# Side-chain changes in a minibinder for a bacterial transcriptional regulator

The starting design was an 82-residue minibinder that laid two helices against the anaerobic benzoate catabolism transcriptional regulator from Bacillota.

Target sequence: MKPINYKALGAKIKEYRKKENITQEQLAEMADISLSHMSNVETASVSVSLPALKLIADALGVTIDELLVDSYSKKQKKYFYSKKMDLIMEQCETVEQEIIVNTVSTLADNLLKSRKKKGV

Starting design: MPTPEEIERLKRRVLDLINELQNIAIRRAKAGDPRGRARFEALMEGRRYVKARVRAGGPDTREFLLESARRYARELEEAEAE

Folding the sequences together gives this model.
């Protein structure tokens, strides 16, 4: 059983909508659904259908995976972020790729060190 | 004679193009271009107009959608080149 966390999904939709300064009414219009249905989707008062979810993702300019990532297993999340990094790197020249790898490596090291200290 | 399925497909293509233009307008507004928000709002009105024309129906609906798709696709190409 692979249950969808609809509360996390609704929160993700709201997060992306607010980041883009889109009202709930505007998103409903862009996704061709009623305002009340959009509100119910964001609050997880209903389980959004796949067709409606696709329209919402398209309206926000994001993928369905980006909206569902918090419902994924640890392995699926790892694959999702790895694939997202691959797409970013594909847009970059070799020198830029080296800069990104070095920056990410340093950040990862610092996050690990911070986690060990917070283990207090 | 166009089928209801063809009309719906063409409408979806037009609305998808408007969505893409709106995503560009949002990015420009966030980057400080004052025209970005105004463009986003104008595209909301265009969306409403397209939906209203399809709902009203009539013999010219298919051609209206084809022309709209060509116009928005050209705008998208121009916007992406900037």
């Amino acid at each position: 059983m692979k249950p969808i966390n609809y509360k996390a999904l609704g929160a993700k939709i709201k997060e992306y909508r607010k980041k883009e300064n889109i009202t709930q009414e505007q998103l409903a219009e862009m996704a061709d659904i009623s305002l009340s249905h959009m509100s119910n989707v964001e609050t997880a008062s209903v389980s959004v259908s796949l067709p409606a979810l696709k329209l919402i993702a398209d309206a926000l300019g994001v993928t369905i995976d980006e909206l569902l990532v918090d419902s994924y297993s640890k392995k699926q999340k790892k694959y999702f972020y790895s694939k997202k990094m691959d797409l970013i790197m594909e847009q970059c020249e070799t020198v830029e790729q080296e800069i990104i790898v070095n920056t990410v490596s340093t950040l990862a090291d610092n996050l690990l060190k911070s986690r060990k200290k917070k283990g207090v | 004679m166009p089928t209801p399925e063809e009309i719906e497909r063409l409408k979806r293509r037009v609305l998808d193009l408007i969505n893409e233009l709106q995503n560009i307008a949002i990015r420009r507004a966030k980057a400080g271009d004052p025209r970005g928000r105004a463009r986003f709002e104008a595209l909301m009105e265009g969306r409403r107009y397209v939906k209203a024309r399809v709902r009203a129906g009539g013999p010219d609906t298919r051609e209206f959608l084809l022309e709209s798709a060509r116009r928005y696709a050209r705008e998208l190409e121009e916007a992406e080149a900037e």

Nothing was measured in a laboratory: the structures and every outcome came from a prediction model.

On the binder's first helix, Gln22 rested against target Met30, Ile26 against target Glu20 and Ile22, and Lys30 formed a salt bridge with that glutamate. On its second helix, Phe40, Met44 and Arg47 together covered target Ile22, Gln26, Glu29 and Met30. Binder Arg37 and Glu41 hydrogen-bonded to target Gln26, while binder Arg48 and Lys51 paired with target Glu29 and Asp32, respectively.

Each mutant was made from the best design so far and compared with it.

## 1. I26L

Binder Ile26 lay against target Glu20 and Ile22. With I26L, predicted engagement of the target intensified, and the change was carried forward. Leucine touched the same residues, so the contacts alone did not explain the gain. Its branch point, farther from the backbone, may have suited the surface or the helix better.

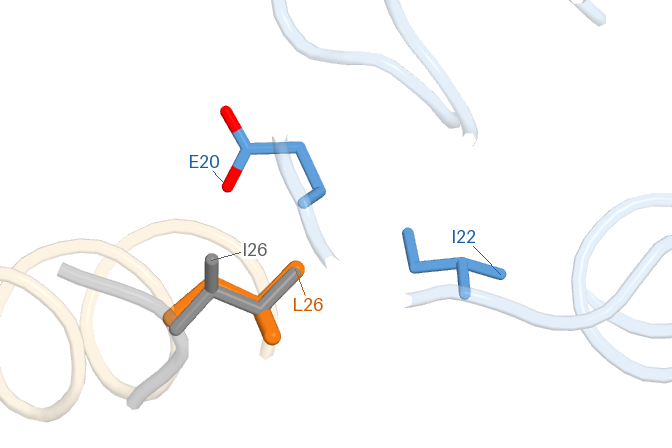
I26L beside target Glu20 and Ile22, with the old side chain gray, the new one orange and target residues blue. Only one of the repeated predictions is pictured each time, with dashes for its possible hydrogen bonds; the discussion ignores those that don't recur across predictions.

## 2. N23L and F40I

Binder Asn23 grazed the target stretch from Asp58 to Gly61, while binder Phe40 covered target Ile22, Gln26 and Met30. Modelled binding under N23L and F40I was severely impaired, and the binder could no longer be placed with confidence. Losing the broad aromatic ring was a plausible cause, but neither change was tested alone.

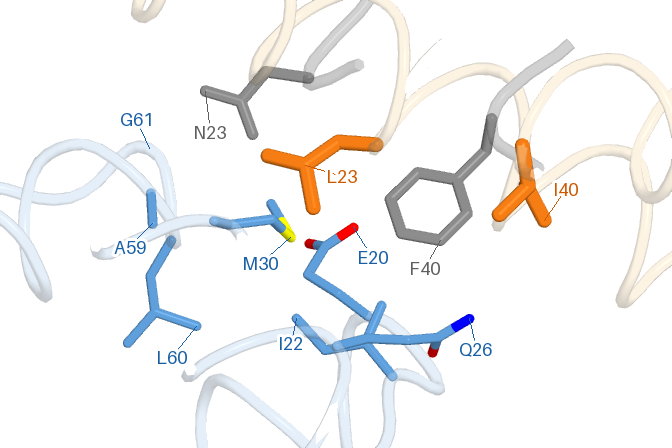
N23L and F40I with target Glu20, Ile22, Gln26, Met30 and Ala59 to Gly61.

## 3. F40E and R48Q

This mutant replaced binder Phe40, which sat on target Ile22, Gln26 and Met30, and binder Arg48, the partner of target Glu29. After both changes, the binder was expected to show a large loss in affinity. No reliable bound arrangement emerged. A carboxylate would probably be costly to bury against isoleucine and methionine, though removing the salt bridge may also have mattered.

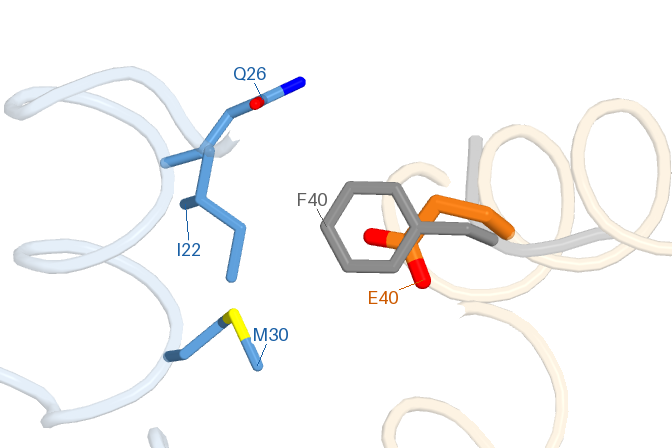
F40E, with the mutant laid onto the earlier design's pose, near target Ile22, Gln26 and Met30.

## 4. N23Y and L26H

Binder Asn23 lightly touched target Asp58 to Gly61, and binder Leu26 leaned on target Glu20 and Ile22. When N23Y and L26H were tried, binding dropped sharply, according to the model. The binder's placement became uncertain, and this pair alone could not distinguish added bulk at position 23 from added polarity at position 26.

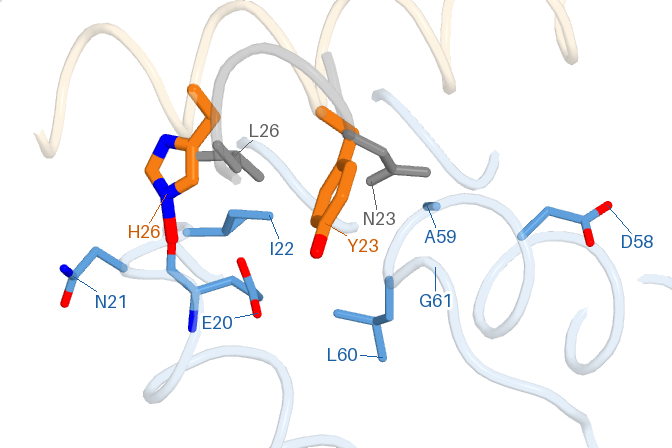
L26H and N23Y with target Glu20 to Ile22 and Asp58 to Gly61.

## 5. R12Y

In the best design so far, Arg12 on the first helix formed a salt bridge with target Asp32. The computed reading of R12Y was probably no real difference in affinity, and arginine stayed.

Tyrosine hydrogen-bonded to target Asp32 and lay against it and Leu55. Binder Lys11 took up a salt bridge with Asp32, but binder Asp16 came near the like-charged target Asp58, and binder Arg48 traded its bridge to target Glu29 for simple contact. These shifts may have cancelled out.

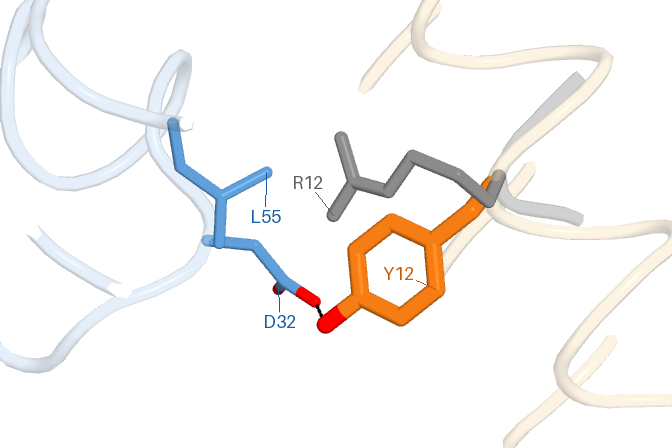
R12Y beside target Asp32 and Leu55.

## 6. N23E

Here binder Asn23, which only brushed target Asp58 to Gly61, became glutamate. Predicted engagement waned steeply, leaving no trustworthy model of the complex. The new negative charge was probably repelled by target Asp58 and nearby backbone carbonyls. Even a position making little contact could evidently be sensitive to its side chain.

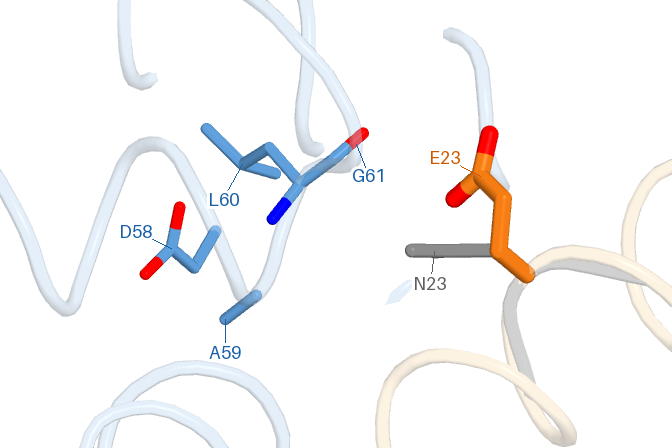
N23E, with the mutant laid onto the earlier design's pose, near target Asp58 to Gly61.

## 7. R12I

Isoleucine replaced binder Arg12, the salt-bridge partner of target Asp32. Modelled binding under R12I was essentially preserved, and the change was not adopted. Isoleucine made no lasting contact with the target. Together with R12Y, this suggested that the bridge contributed little, as is common for charge pairs exposed to water.

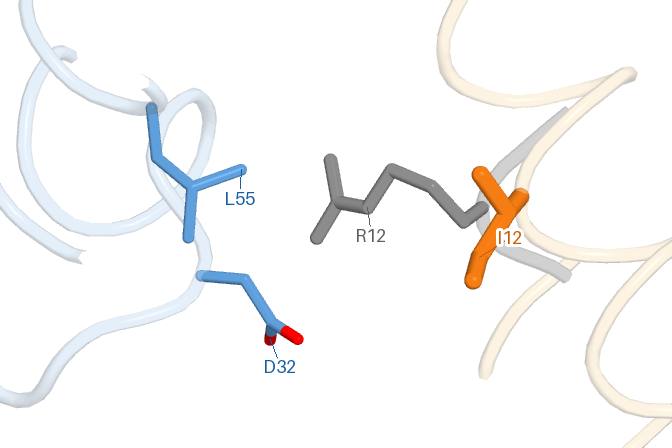
R12I beside target Asp32 and Leu55.

## 8. R47H

Binder Arg47, on the second helix, lay along target Glu29 and Met30. After R47H, the binder was expected to show far lower affinity than the best design so far. Histidine reached only Met30. Binder Leu26 also lost touch with target Glu20, and binder Arg48 lost its bridge to target Glu29, suggesting that the shorter side chain altered how both helices sat.

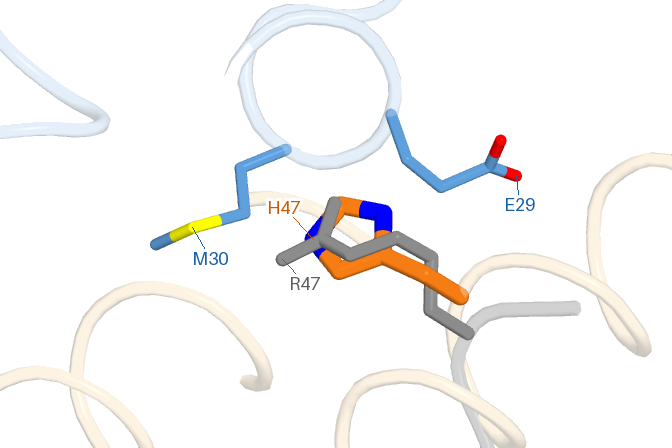
R47H beside target Glu29 and Met30.

## 9. K30V

Binder Lys30 paired with target Glu20. When K30V was tried, the model indicated a drop in binding. Valine lost the salt bridge and merely skimmed target Lys19, probably because it had neither the reach nor the charge to engage the glutamate.

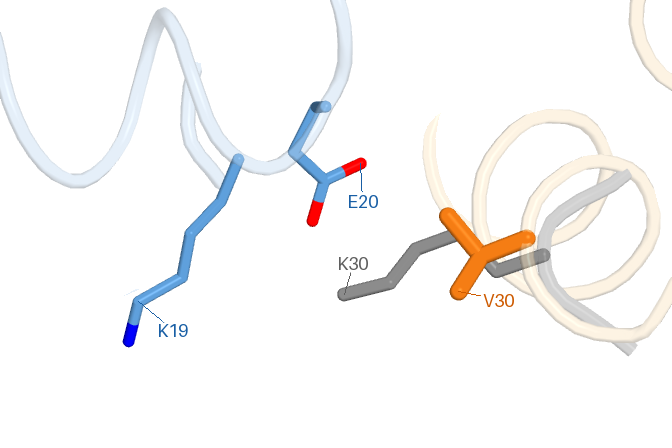
K30V beside target Lys19 and Glu20.

## 10. L26H

Binder Leu26, in contact with target Glu20 and Ile22, was now changed to histidine alone. The computed verdict was probably a large loss in affinity, with no dependable docking arrangement. A polar ring likely suited target Ile22 less well than leucine or isoleucine did. This change sufficed to reproduce the outcome of mutant 4, leaving the effect of N23Y unknown.

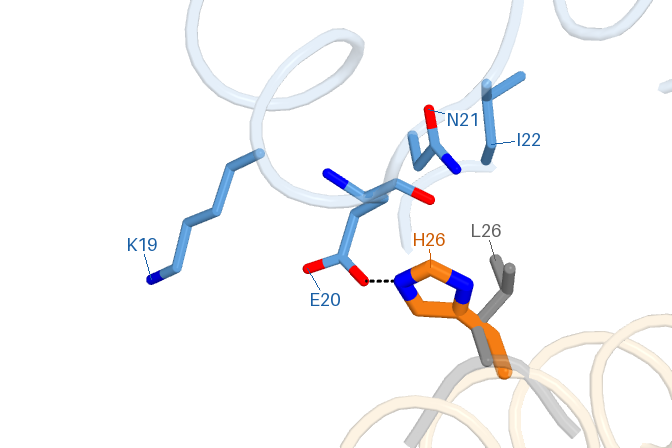
L26H with target Lys19, Glu20, Asn21 and Ile22.

## 11. N19L and K30R

On the first helix, binder Asn19 hydrogen-bonded to the backbone of target Met30, and binder Lys30 bridged to target Glu20. With N19L and K30R, predicted engagement strengthened, and both were carried forward.

Leucine settled against target Asp58 and Ala59, while arginine kept the Glu20 bridge and also lay along that residue. Binder Arg48 moved its salt bridge to target Glu25 while still touching target Glu29, which now paired with binder Lys51. Added nonpolar contact and rearranged charges could both have helped, but neither change could be credited separately.

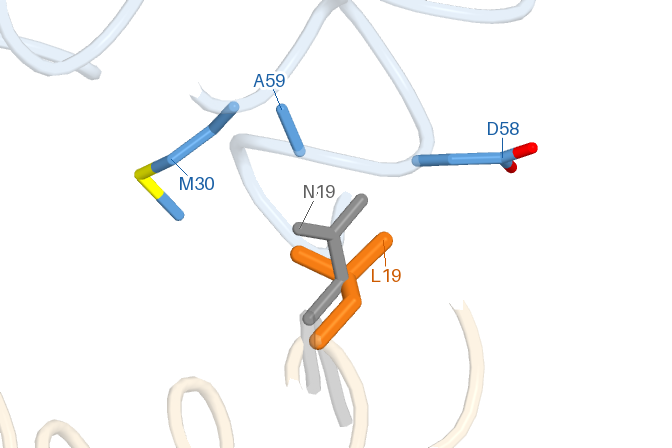
N19L with target Met30, Asp58 and Ala59.

## 12. R30W

Binder Arg30 both rested on target Glu20 and paired with its charge. Modelled binding under R30W was impaired. Tryptophan made only glancing contact with target Lys19, as valine had. Since small and large uncharged side chains both fell short, the positive charge was probably what mattered.

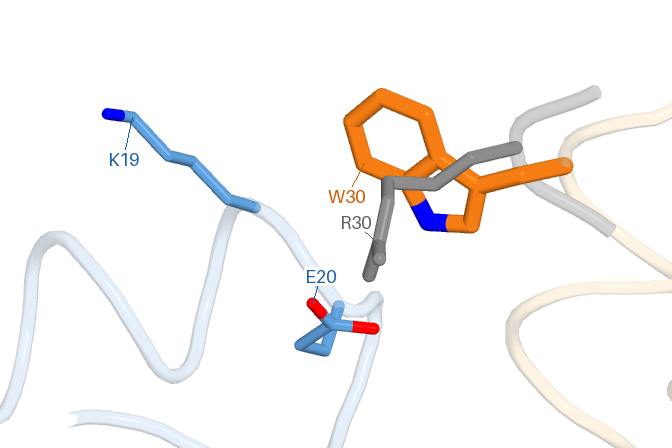
R30W beside target Lys19 and Glu20.

## 13. N23H

Binder Asn23 still scarcely met target Asp58 to Gly61. After N23H, the binder was expected to gain affinity, and this mutant became the best design so far. Histidine hydrogen-bonded to the backbone of target Asp58 and Ala59 and lay against Gly61. Its ring apparently spanned a gap that asparagine had left, without bringing glutamate's negative charge.

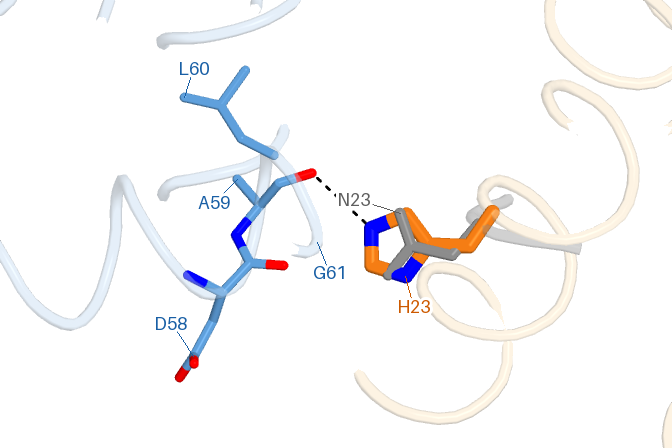
N23H with target Asp58, Ala59, Leu60 and Gly61.

## 14. H23R and R47Y

Binder His23 bonded to the target backbone at Asp58 and Ala59, while binder Arg47 now touched target Met30 and bonded to its backbone. When H23R and R47Y were tried, computed binding fell steeply.

Binder Arg23 touched target Gly61 but lost the hydrogen bonds, whereas binder Tyr47 kept its predecessor's contacts. Binder Leu19 gained contact with target Met30, but binder Arg12 and Arg48 lost their bridges to target Asp32 and Glu25, and binder Leu26 parted from target Glu20. Either change could have unsettled the interface.

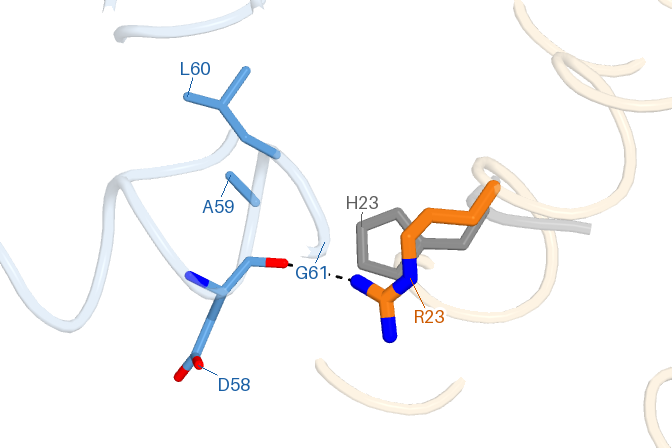
H23R with target Asp58 to Gly61.

## 15. H23F

Phenylalanine replaced binder His23, which touched target Gly61 and bonded to the neighbouring backbone. The prediction for H23F was probably no real difference in affinity, so histidine stayed. The new ring lay across target Ala59, Leu60 and Gly61, and this broader contact may have offset the lost hydrogen bonds.

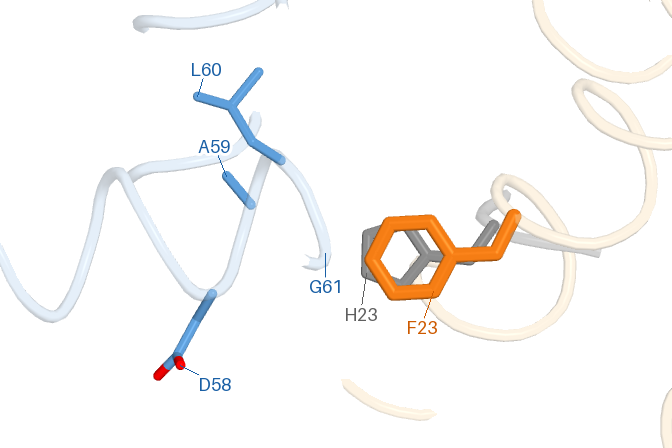
H23F with target Asp58 to Gly61.

## 16. H23N and R47K

Binder His23, bonded to the target backbone at Asp58 and Ala59, reverted to asparagine, and binder Arg47, lying on target Met30, became lysine. Predicted engagement waned greatly, and neither change was kept.

Asparagine again made only faint contact. Lysine bonded to the backbone of target Glu29 and Met30 and paired with Asp32, but no longer rested on Met30. Binder Lys51 lost its hydrogen bond and salt bridge to target Glu29, and binder Arg48 switched back to that residue from Glu25. Undoing N23H probably explained part of the loss, while lysine's share remained unresolved.

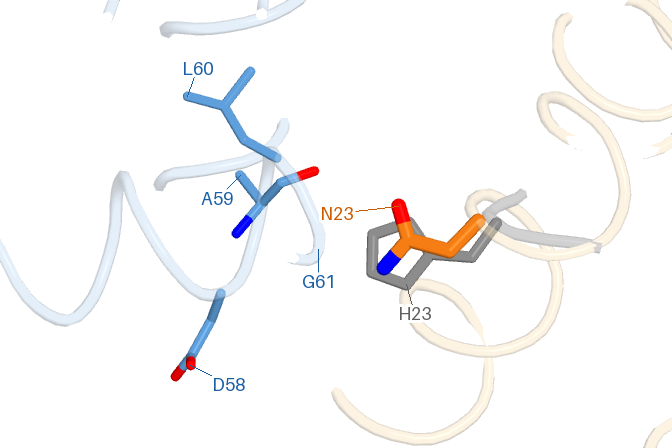
H23N with target Asp58 to Gly61.

## The final design

The best design overall was mutant 13, carrying N19L, N23H, I26L and K30R. It was predicted to bind far better than the starting design, with a confidently modelled interface.

Final sequence: MPTPEEIERLKRRVLDLILELQHIALRRARAGDPRGRARFEALMEGRRYVKARVRAGGPDTREFLLESARRYARELEEAEAE

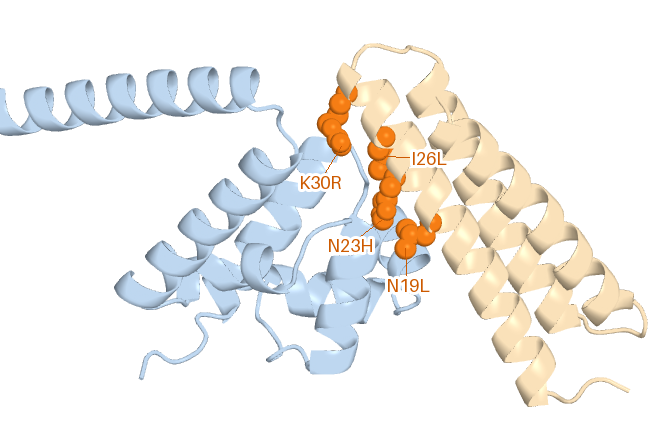
The final complex, with the target pale blue, the binder pale orange and side chains that differ from the start as orange spheres.

## What this target wanted from a binder

On the binder's first helix, the predictions favored an aliphatic side chain at position 26, preferably leucine, against target Glu20 and Ile22, and a long positive one at position 30 to pair with Glu20. At position 23 they favored a ring, histidine or phenylalanine, against target Asp58 to Gly61. Leucine at position 19 belonged to an improved pair, while position 12 tolerated losing its charge.

On the second helix, they favored keeping Arg47 against target Met30 and probably Phe40 over target Ile22 and Met30, although Phe40 was never changed alone. Binder Met44 covered the same methionine, surrounded by polar contacts from binder Arg37, Glu41, Arg48 and Lys51, whose individual worth went untested.

The clearest things to avoid, by these predictions, were a negative charge at binder position 23, histidine at 26 or 47, and an uncharged side chain at 30.